Side-chain swaps in a nanobody against a lumazine-binding protein

The target was a lumazine-binding protein from Pseudomonadota, or possibly one domain of it: MEAERQAIEAVVRDYVEGMVRADATLLRGAFHPDSRIVGHFGPDLQWISPEAFIAGLQAKGPVVAEGEAPVWRLESLDLTGDTALAKVTDVYAGLDFTDYLSLLKIDGRWRIVHKLFHLHG

The starting nanobody, with residues numbered sequentially along the chain, was: QGQLVESGGGLVQPGGSLRLSCADAGSTFILLAMGWYRQAPGKERELVARIVMRTRIEYADFVKGRFTISRDNAKSTLYLQMNSLKPEDTAMYYCAKEIARGWTGTETYWGQGTRVTVSA

Predicted structure:
């Protein structure tokens, strides 16, 4: 299943790149529109749509310089048929996150259907 | 609680220097930005310098080259080093911080200000 793992990693890369660059095209490609981003952002419980996430990121603008690579790593990937669970560590604006991503293959494309995140403090 | 305490203002001759400090006694929410603003009598409050998302520093056009903003994260203190001061820099200087309210929102907290007077 090397091809499926590479496809999933490409979606995760689009998510991280989209996030740090506030790139709506990459983020809409990575997330299913009915997905949710859930977790605590410091004291604030989040339970938001991808469009709300994108709008918030775009209000802040890119957090990396042009051409600067984001810091992230795919820590583990558990792939079963058309479903996957990915654990990702990433850095957004100097903030360290661990993400638990659920992915589903829909119409031949892997999409993030849920992001559960932890902000390290 | 977003308590900001400015210090370091005072009276200085043209060409002189001052270092403003802003101690962040409140906590610990996710900090998006901190900055310095100023307001001269009868004028609108205006940006002087701002650190955004730990990665970007913004200066007002009138400041370029004369002022340097910095932050000591261990002390939770924001600084403004002001060099080559001019009479038109005379104003009340305010510290502000913007904290995250999730992915989508912000709140801004202001200090009470410190006065800078530049005169012969």
């Amino acid at each position: 299943m090397e091809a499926e793992r590479q496809a999933i990693e490409a979606v995760v890369r689009d998510y991280v790149e989209g996030m740090v660059r506030a790139d709506a095209t990459l983020l809409r490609g990575a997330f299913h529109p009915d997905s949710r981003i859930v977790g605590h952002f410091g004291p604030d419980l989040q339970w938001i749509s991808p469009e709300a996430f994108i709008a918030g990121l775009q209000a802040k603008g890119p957090v990396v310089a042009e051409g600067e690579a984001p810091v992230w790593r795919l820590e583990s990937l558990d792939l079963t048929g058309d479903t996957a669970l990915a654990k990702v560590t990433d850095v957004y604006a100097g903030l360290d996150f661990t993400d638990y991503l659920s992915l589903l293959k829909i119409d031949g494309r892997w999409r993030i259907v849920h992001k559960l995140f932890h902000l390290h403090g | 609680q977003g308590q900001l305490v400015e210090s370091g203002g005072g009276l200085v001759q043209p060409g002189g220097s001052l270092r403003l400090s802003c101690a962040d006694a409140g906590s610990t929410f996710i900090l998006l930005a901190m900055g310095w603003y100023r307001q001269a009598p009868g004028k609108e409050r205006e940006l002087v310098a701002r650190i955004v998302m730990r990665t970007r520093i913004e200066y007002a056009d009138f400041v370029k080259g004369r002022f340097t903003i910095s932050r000591d994260n261990a002390k939770s203190t924001l600084y403004l080093q002001m060099n080559s001061l001019k009479p038109e820099d005379t104003a009340m200087y305010y510290c502000a911080k913007e904290i995250a309210r999730g992915w989508t929102g912000t709140e801004t907290y202001w200090g009470q200000g410190t006065r800078v007077t530049v005169s012969a």

All structures and effects on binding were computed, not measured.

The first step was R101->K in the binder's CDR3, where arginine formed a salt bridge with target D44. Compared with the start, the swap produced equivalent predicted binding and was not kept. Lysine made the same bridge, so either positive side chain appeared to serve.

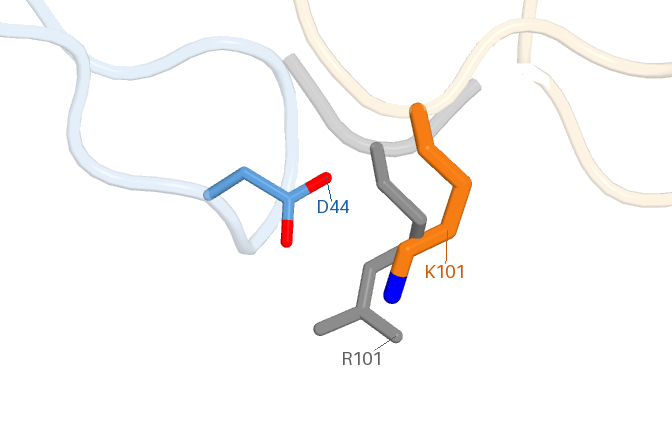
R101->K beside target D44, with the old side chain gray, the new one orange and the target blue. These views use one predicted model apiece and draw its polar contacts as dashes; the discussion ignores those that don't recur across predictions.

Next came W103->V in CDR3. The tryptophan lay against target M19, F41, Q46, I48, F53, L57, Y92, F97 and F117, and its backbone hydrogen-bonded to Q46. This variant was predicted to bind far less tightly than the working design, still the starting sequence. It could not be placed reliably on the target. Valine was probably too small to fill that largely hydrophobic, aromatic pocket.

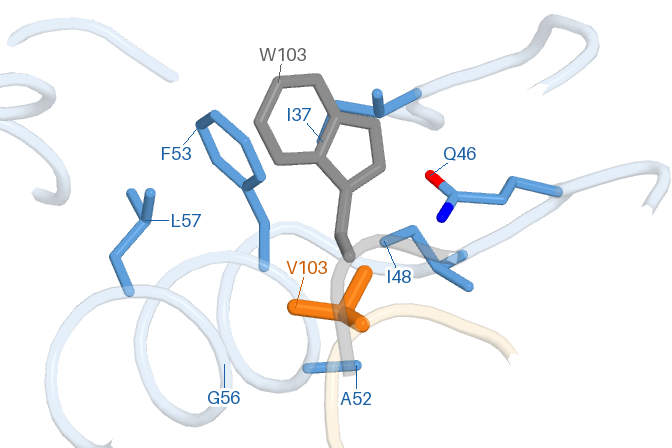
W103->V among target residues including I48, F53 and L57.

G105->E added a charged side chain where a CDR3 glycine grazed target K60. The expectation was that this left binding about unchanged, and glycine stayed. Glutamate only brushed target Q46, apparently finding no useful partner, while a few contacts elsewhere lapsed without evident cost.

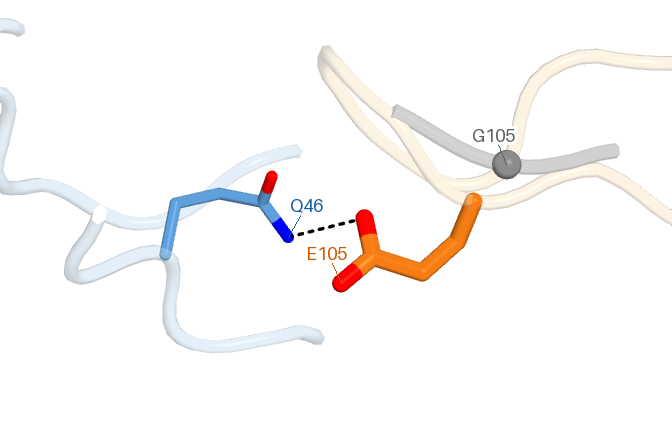
G105->E with target Q46.

In CDR2, R54->W replaced an arginine that hydrogen-bonded to the backbone of target G94. The computed consequence was preserved binding, and the swap was set aside. Tryptophan rested on target V63 and A93, while binder M53 left target K60 and V63. The gains and losses may have cancelled.

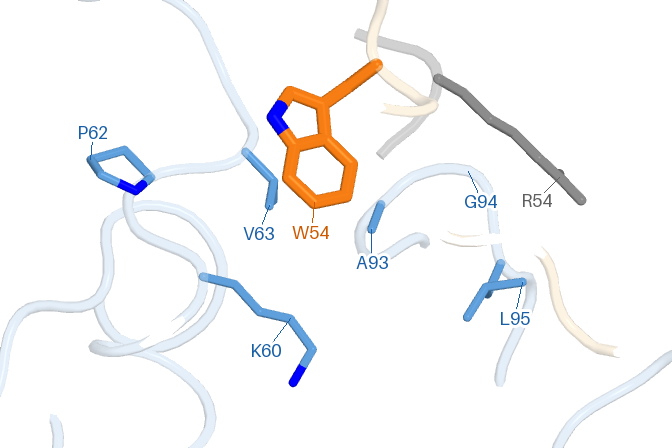
R54->W near target residues including V63, A93 and G94.

W103->N put a small polar amide in place of the tryptophan lodged among the target's aromatic residues. It seemed to diminish predicted affinity greatly, and tryptophan remained. No trustworthy bound arrangement emerged. Since hydrophobic valine and polar asparagine both failed, the pocket likely depended on the bulk and flat surface of the indole ring.

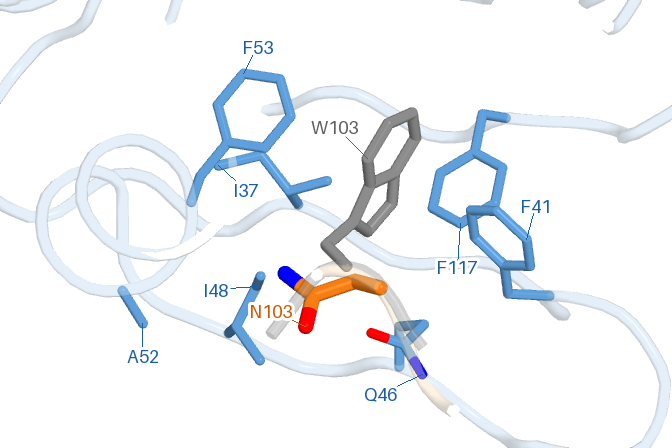
W103->N among target residues including F41, F53 and F117.

In CDR1, I30->L altered a residue touching target F41, L95 and L119. Carrying this swap, the binder formed a stronger modelled interaction than the working design, so L30 was carried forward. Leucine retained F41 and L95, while neighbouring binder F29 took over target L119 and reached G121. Because the two side chains are isomers, shape was the likely cause: leucine branches farther from the backbone and may have let the loop settle better.

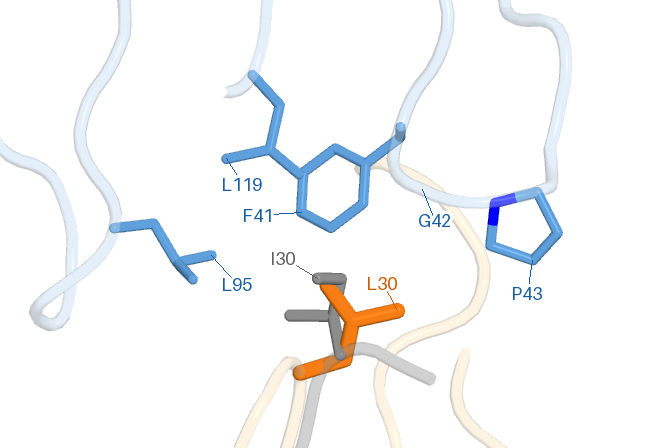
I30->L with target F41, G42, P43, L95 and L119.

The following step was R56->W/G105->V. Binder R56, in CDR2, hydrogen-bonded to the backbone of target P62, and binder G105 made only glancing contact with target K60. Compared with the working design, the pair produced far looser predicted binding and was dropped. Its placement on the target was uncertain. A lost hydrogen bond, added bulk or a stiffer CDR3 could each have mattered, and neither swap could be blamed alone.

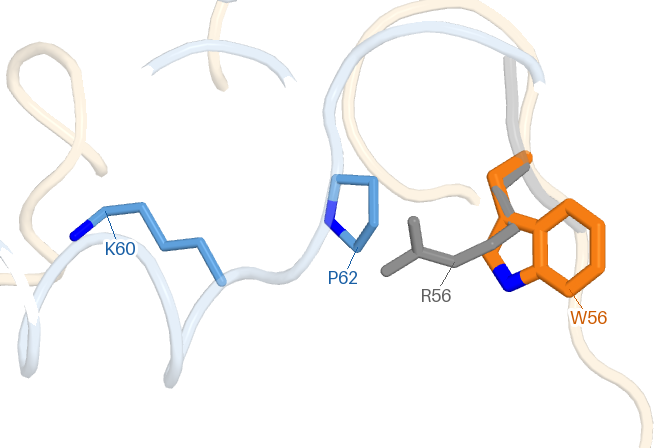
R56->W near target K60 and P62, with the variant overlaid on the earlier design's pose.

A100->L enlarged a CDR3 residue that touched only target F41. This variant was predicted to bind more tightly and became the working design. Leucine held F41 and also reached target K60, probably helping by lying along the hydrocarbon part of that lysine. CDR2 contacts shifted too: binder T55 met target V63 and V64, binder R56 bonded to the target K60 backbone, and binder M53 left target A93.

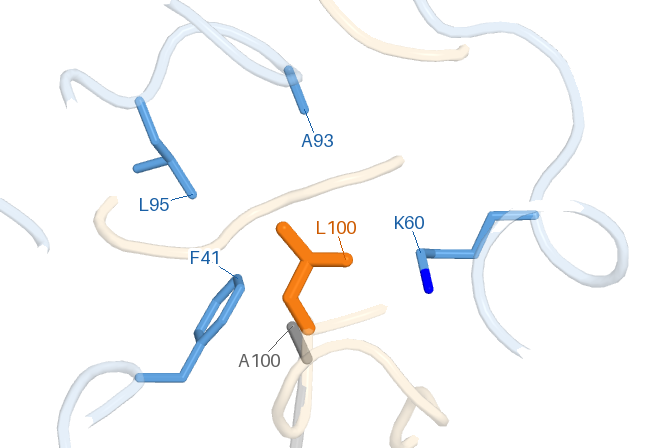
A100->L with target F41, K60, A93 and L95.

L100->P then replaced the leucine spanning target F41 and K60. The expectation was much weaker binding, so leucine was retained. Proline touched only F41, binder G102 lost its backbone hydrogen bond to target D44, and binder T55 came away from target V63 and V64. Alanine had also lacked the K60 contact, so proline's rigid ring may have done further harm by distorting CDR3.

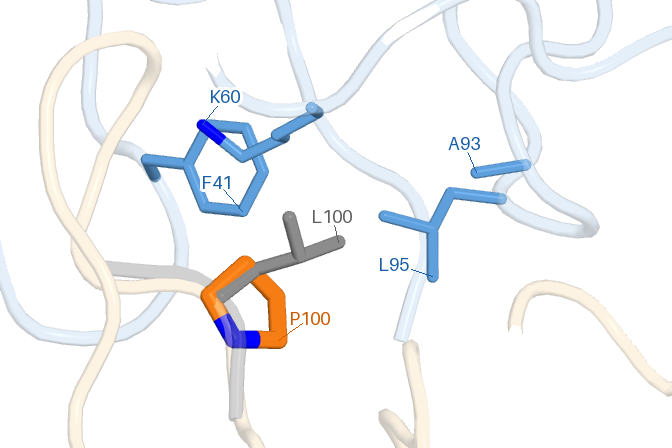
L100->P with target F41, K60, A93 and L95.

M53->G/I57->L changed two CDR2 residues, neither of which by then touched the target consistently. The computed consequence was strengthened binding, and both swaps were kept. G53 just skimmed target V63 and A93, and L57 made no lasting contact. Nearby, binder V52 and R56 gained contact with target V63 and V64 respectively, and binder T55 traded target V63 for a hydrogen bond to target E68. Binder F29 and L30 lost target L95. CDR2 may have reseated more favorably, though the contribution of each swap was unresolved.

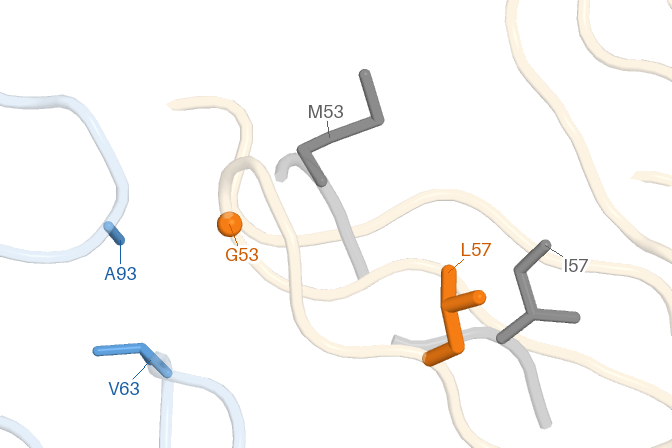
M53->G/I57->L near target V63 and A93.

R54->N shortened the CDR2 arginine, which now leaned on target G94. The swap seemed to leave predicted affinity intact and was not adopted. Asparagine had no stable partner on the target. Together with the tryptophan result at this position, that suggested the side chain contributed little.

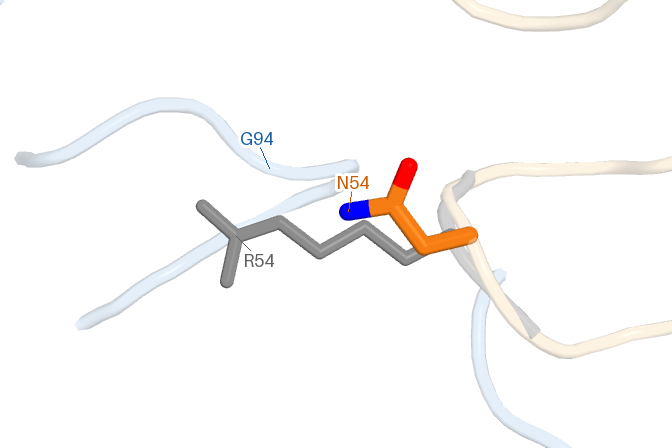
R54->N beside target G94.

L30->V trimmed the CDR1 leucine resting against target F41. Carrying valine, the binder formed a weaker modelled interaction than the working design, and leucine stayed. Valine touched target F41, L95 and L119, as isoleucine had, while binder F29 lost target G121. Touching more residues was thus no guarantee of a better result. Both valine and isoleucine branch at the beta carbon, a shape that perhaps suited this site less well.

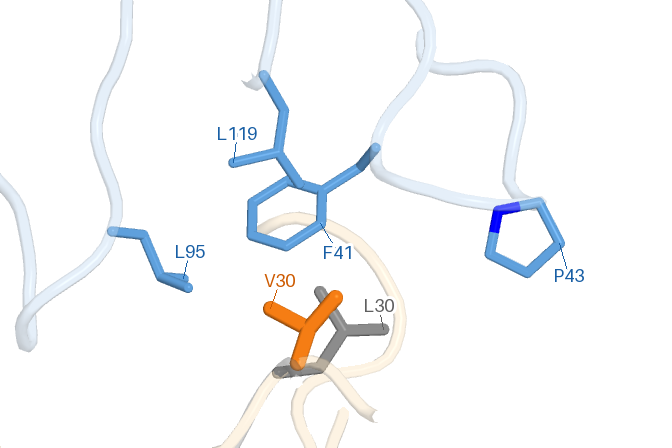
L30->V with target F41, P43, L95 and L119.

G102->V gave a side chain to the CDR3 glycine whose backbone hydrogen-bonded to target D44. Against the working design, it produced far looser predicted binding and was rejected. No dependable complex was obtained. Glycine fits tight spaces and adopts backbone angles that valine resists, and either property might have been needed to seat the adjacent binder W103.

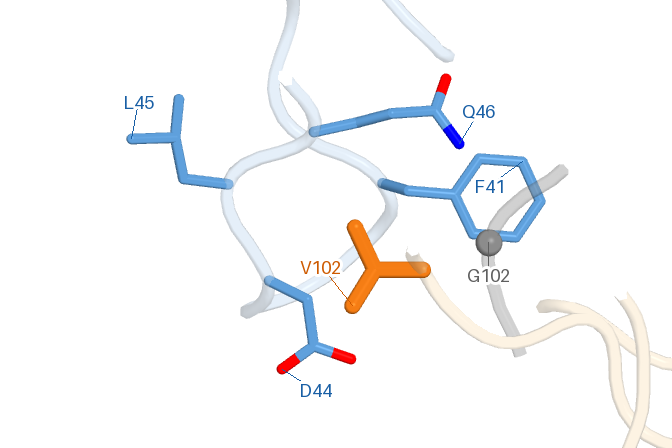
G102->V near target F41, D44, L45 and Q46.

F29->R replaced a CDR1 ring lying against target L119 and G121. This variant was predicted to bind about as tightly as the working design, which kept phenylalanine. Arginine made no persistent contact. The ring's contacts therefore looked dispensable, and were unlikely by themselves to explain the preference for leucine at binder position 30.

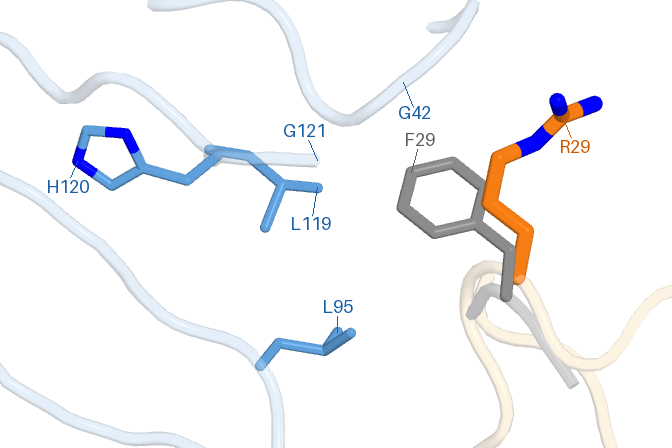
F29->R near target residues including L119, H120 and G121.

L100->N exchanged the CDR3 leucine touching target F41 and K60 for a polar residue of similar shape. The expectation was that it strengthened binding, and it entered the working design. Asparagine stayed against F41 and hydrogen-bonded to K60, and the backbones of binder G102 and G105 also gained bonds to that lysine. This polar network probably suited K60 better than hydrophobic contact alone.

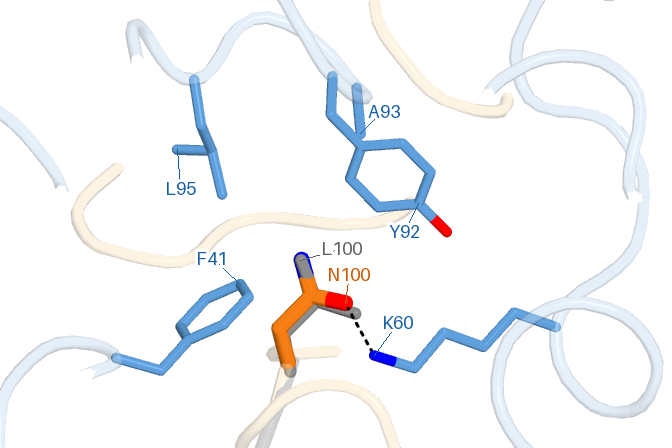
L100->N with target F41, K60, Y92, A93 and L95.

G102->V was then tried alongside N100, with the glycine backbone now bonded to both target D44 and K60. The computed consequence was greatly weakened binding, and glycine was retained. Again the binder could not be positioned with confidence, suggesting that the added hydrogen bonds had not relieved the need for a small, flexible residue here.

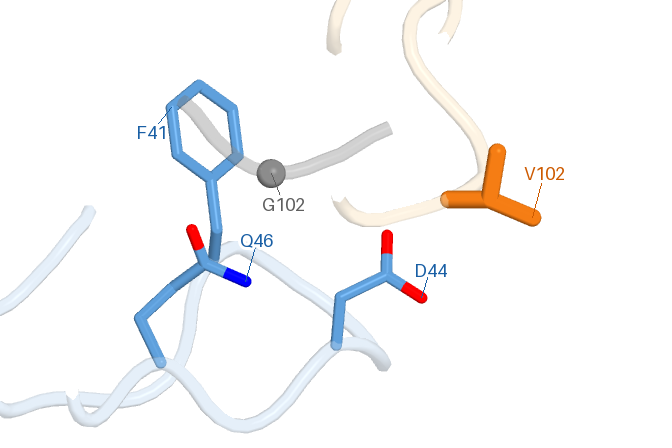
G102->V near target F41, D44 and Q46, with the variant overlaid on the earlier design's pose.

The best design overall carried I30->L/M53->G/I57->L/A100->N. Its interface was modelled with confidence, and it was predicted to bind far better than the start. Its sequence was: QGQLVESGGGLVQPGGSLRLSCADAGSTFLLLAMGWYRQAPGKERELVARIVGRTRLEYADFVKGRFTISRDNAKSTLYLQMNSLKPEDTAMYYCAKEINRGWTGTETYWGQGTRVTVSA

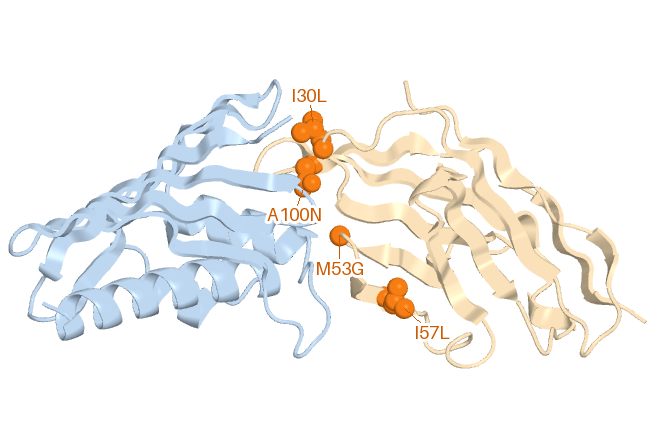
The whole final complex, with the target pale blue, the binder pale orange and side chains that differ from the start as orange spheres.

Against this target, the predictions favored an interface centred on the binder's CDR3. Tryptophan at 103 filled the hydrophobic pocket, glycine at 102 offered its backbone to target D44 and K60, and arginine or lysine at 101 paired with D44. Position 100 did best with a side chain reaching both target F41 and K60, preferably asparagine with its hydrogen bond. In support, the predictions favored binder L30 against target F41, and the binder G53/L57 pair, with CDR2 lying along the target loop from P62 to E68. Binder positions 29 and 54 tolerated the swaps tried.

The binder changes to avoid, by these predictions, were small side chains at 103, valine at 102, proline at 100, beta-branched residues at 30, and the combination R56->W/G105->V.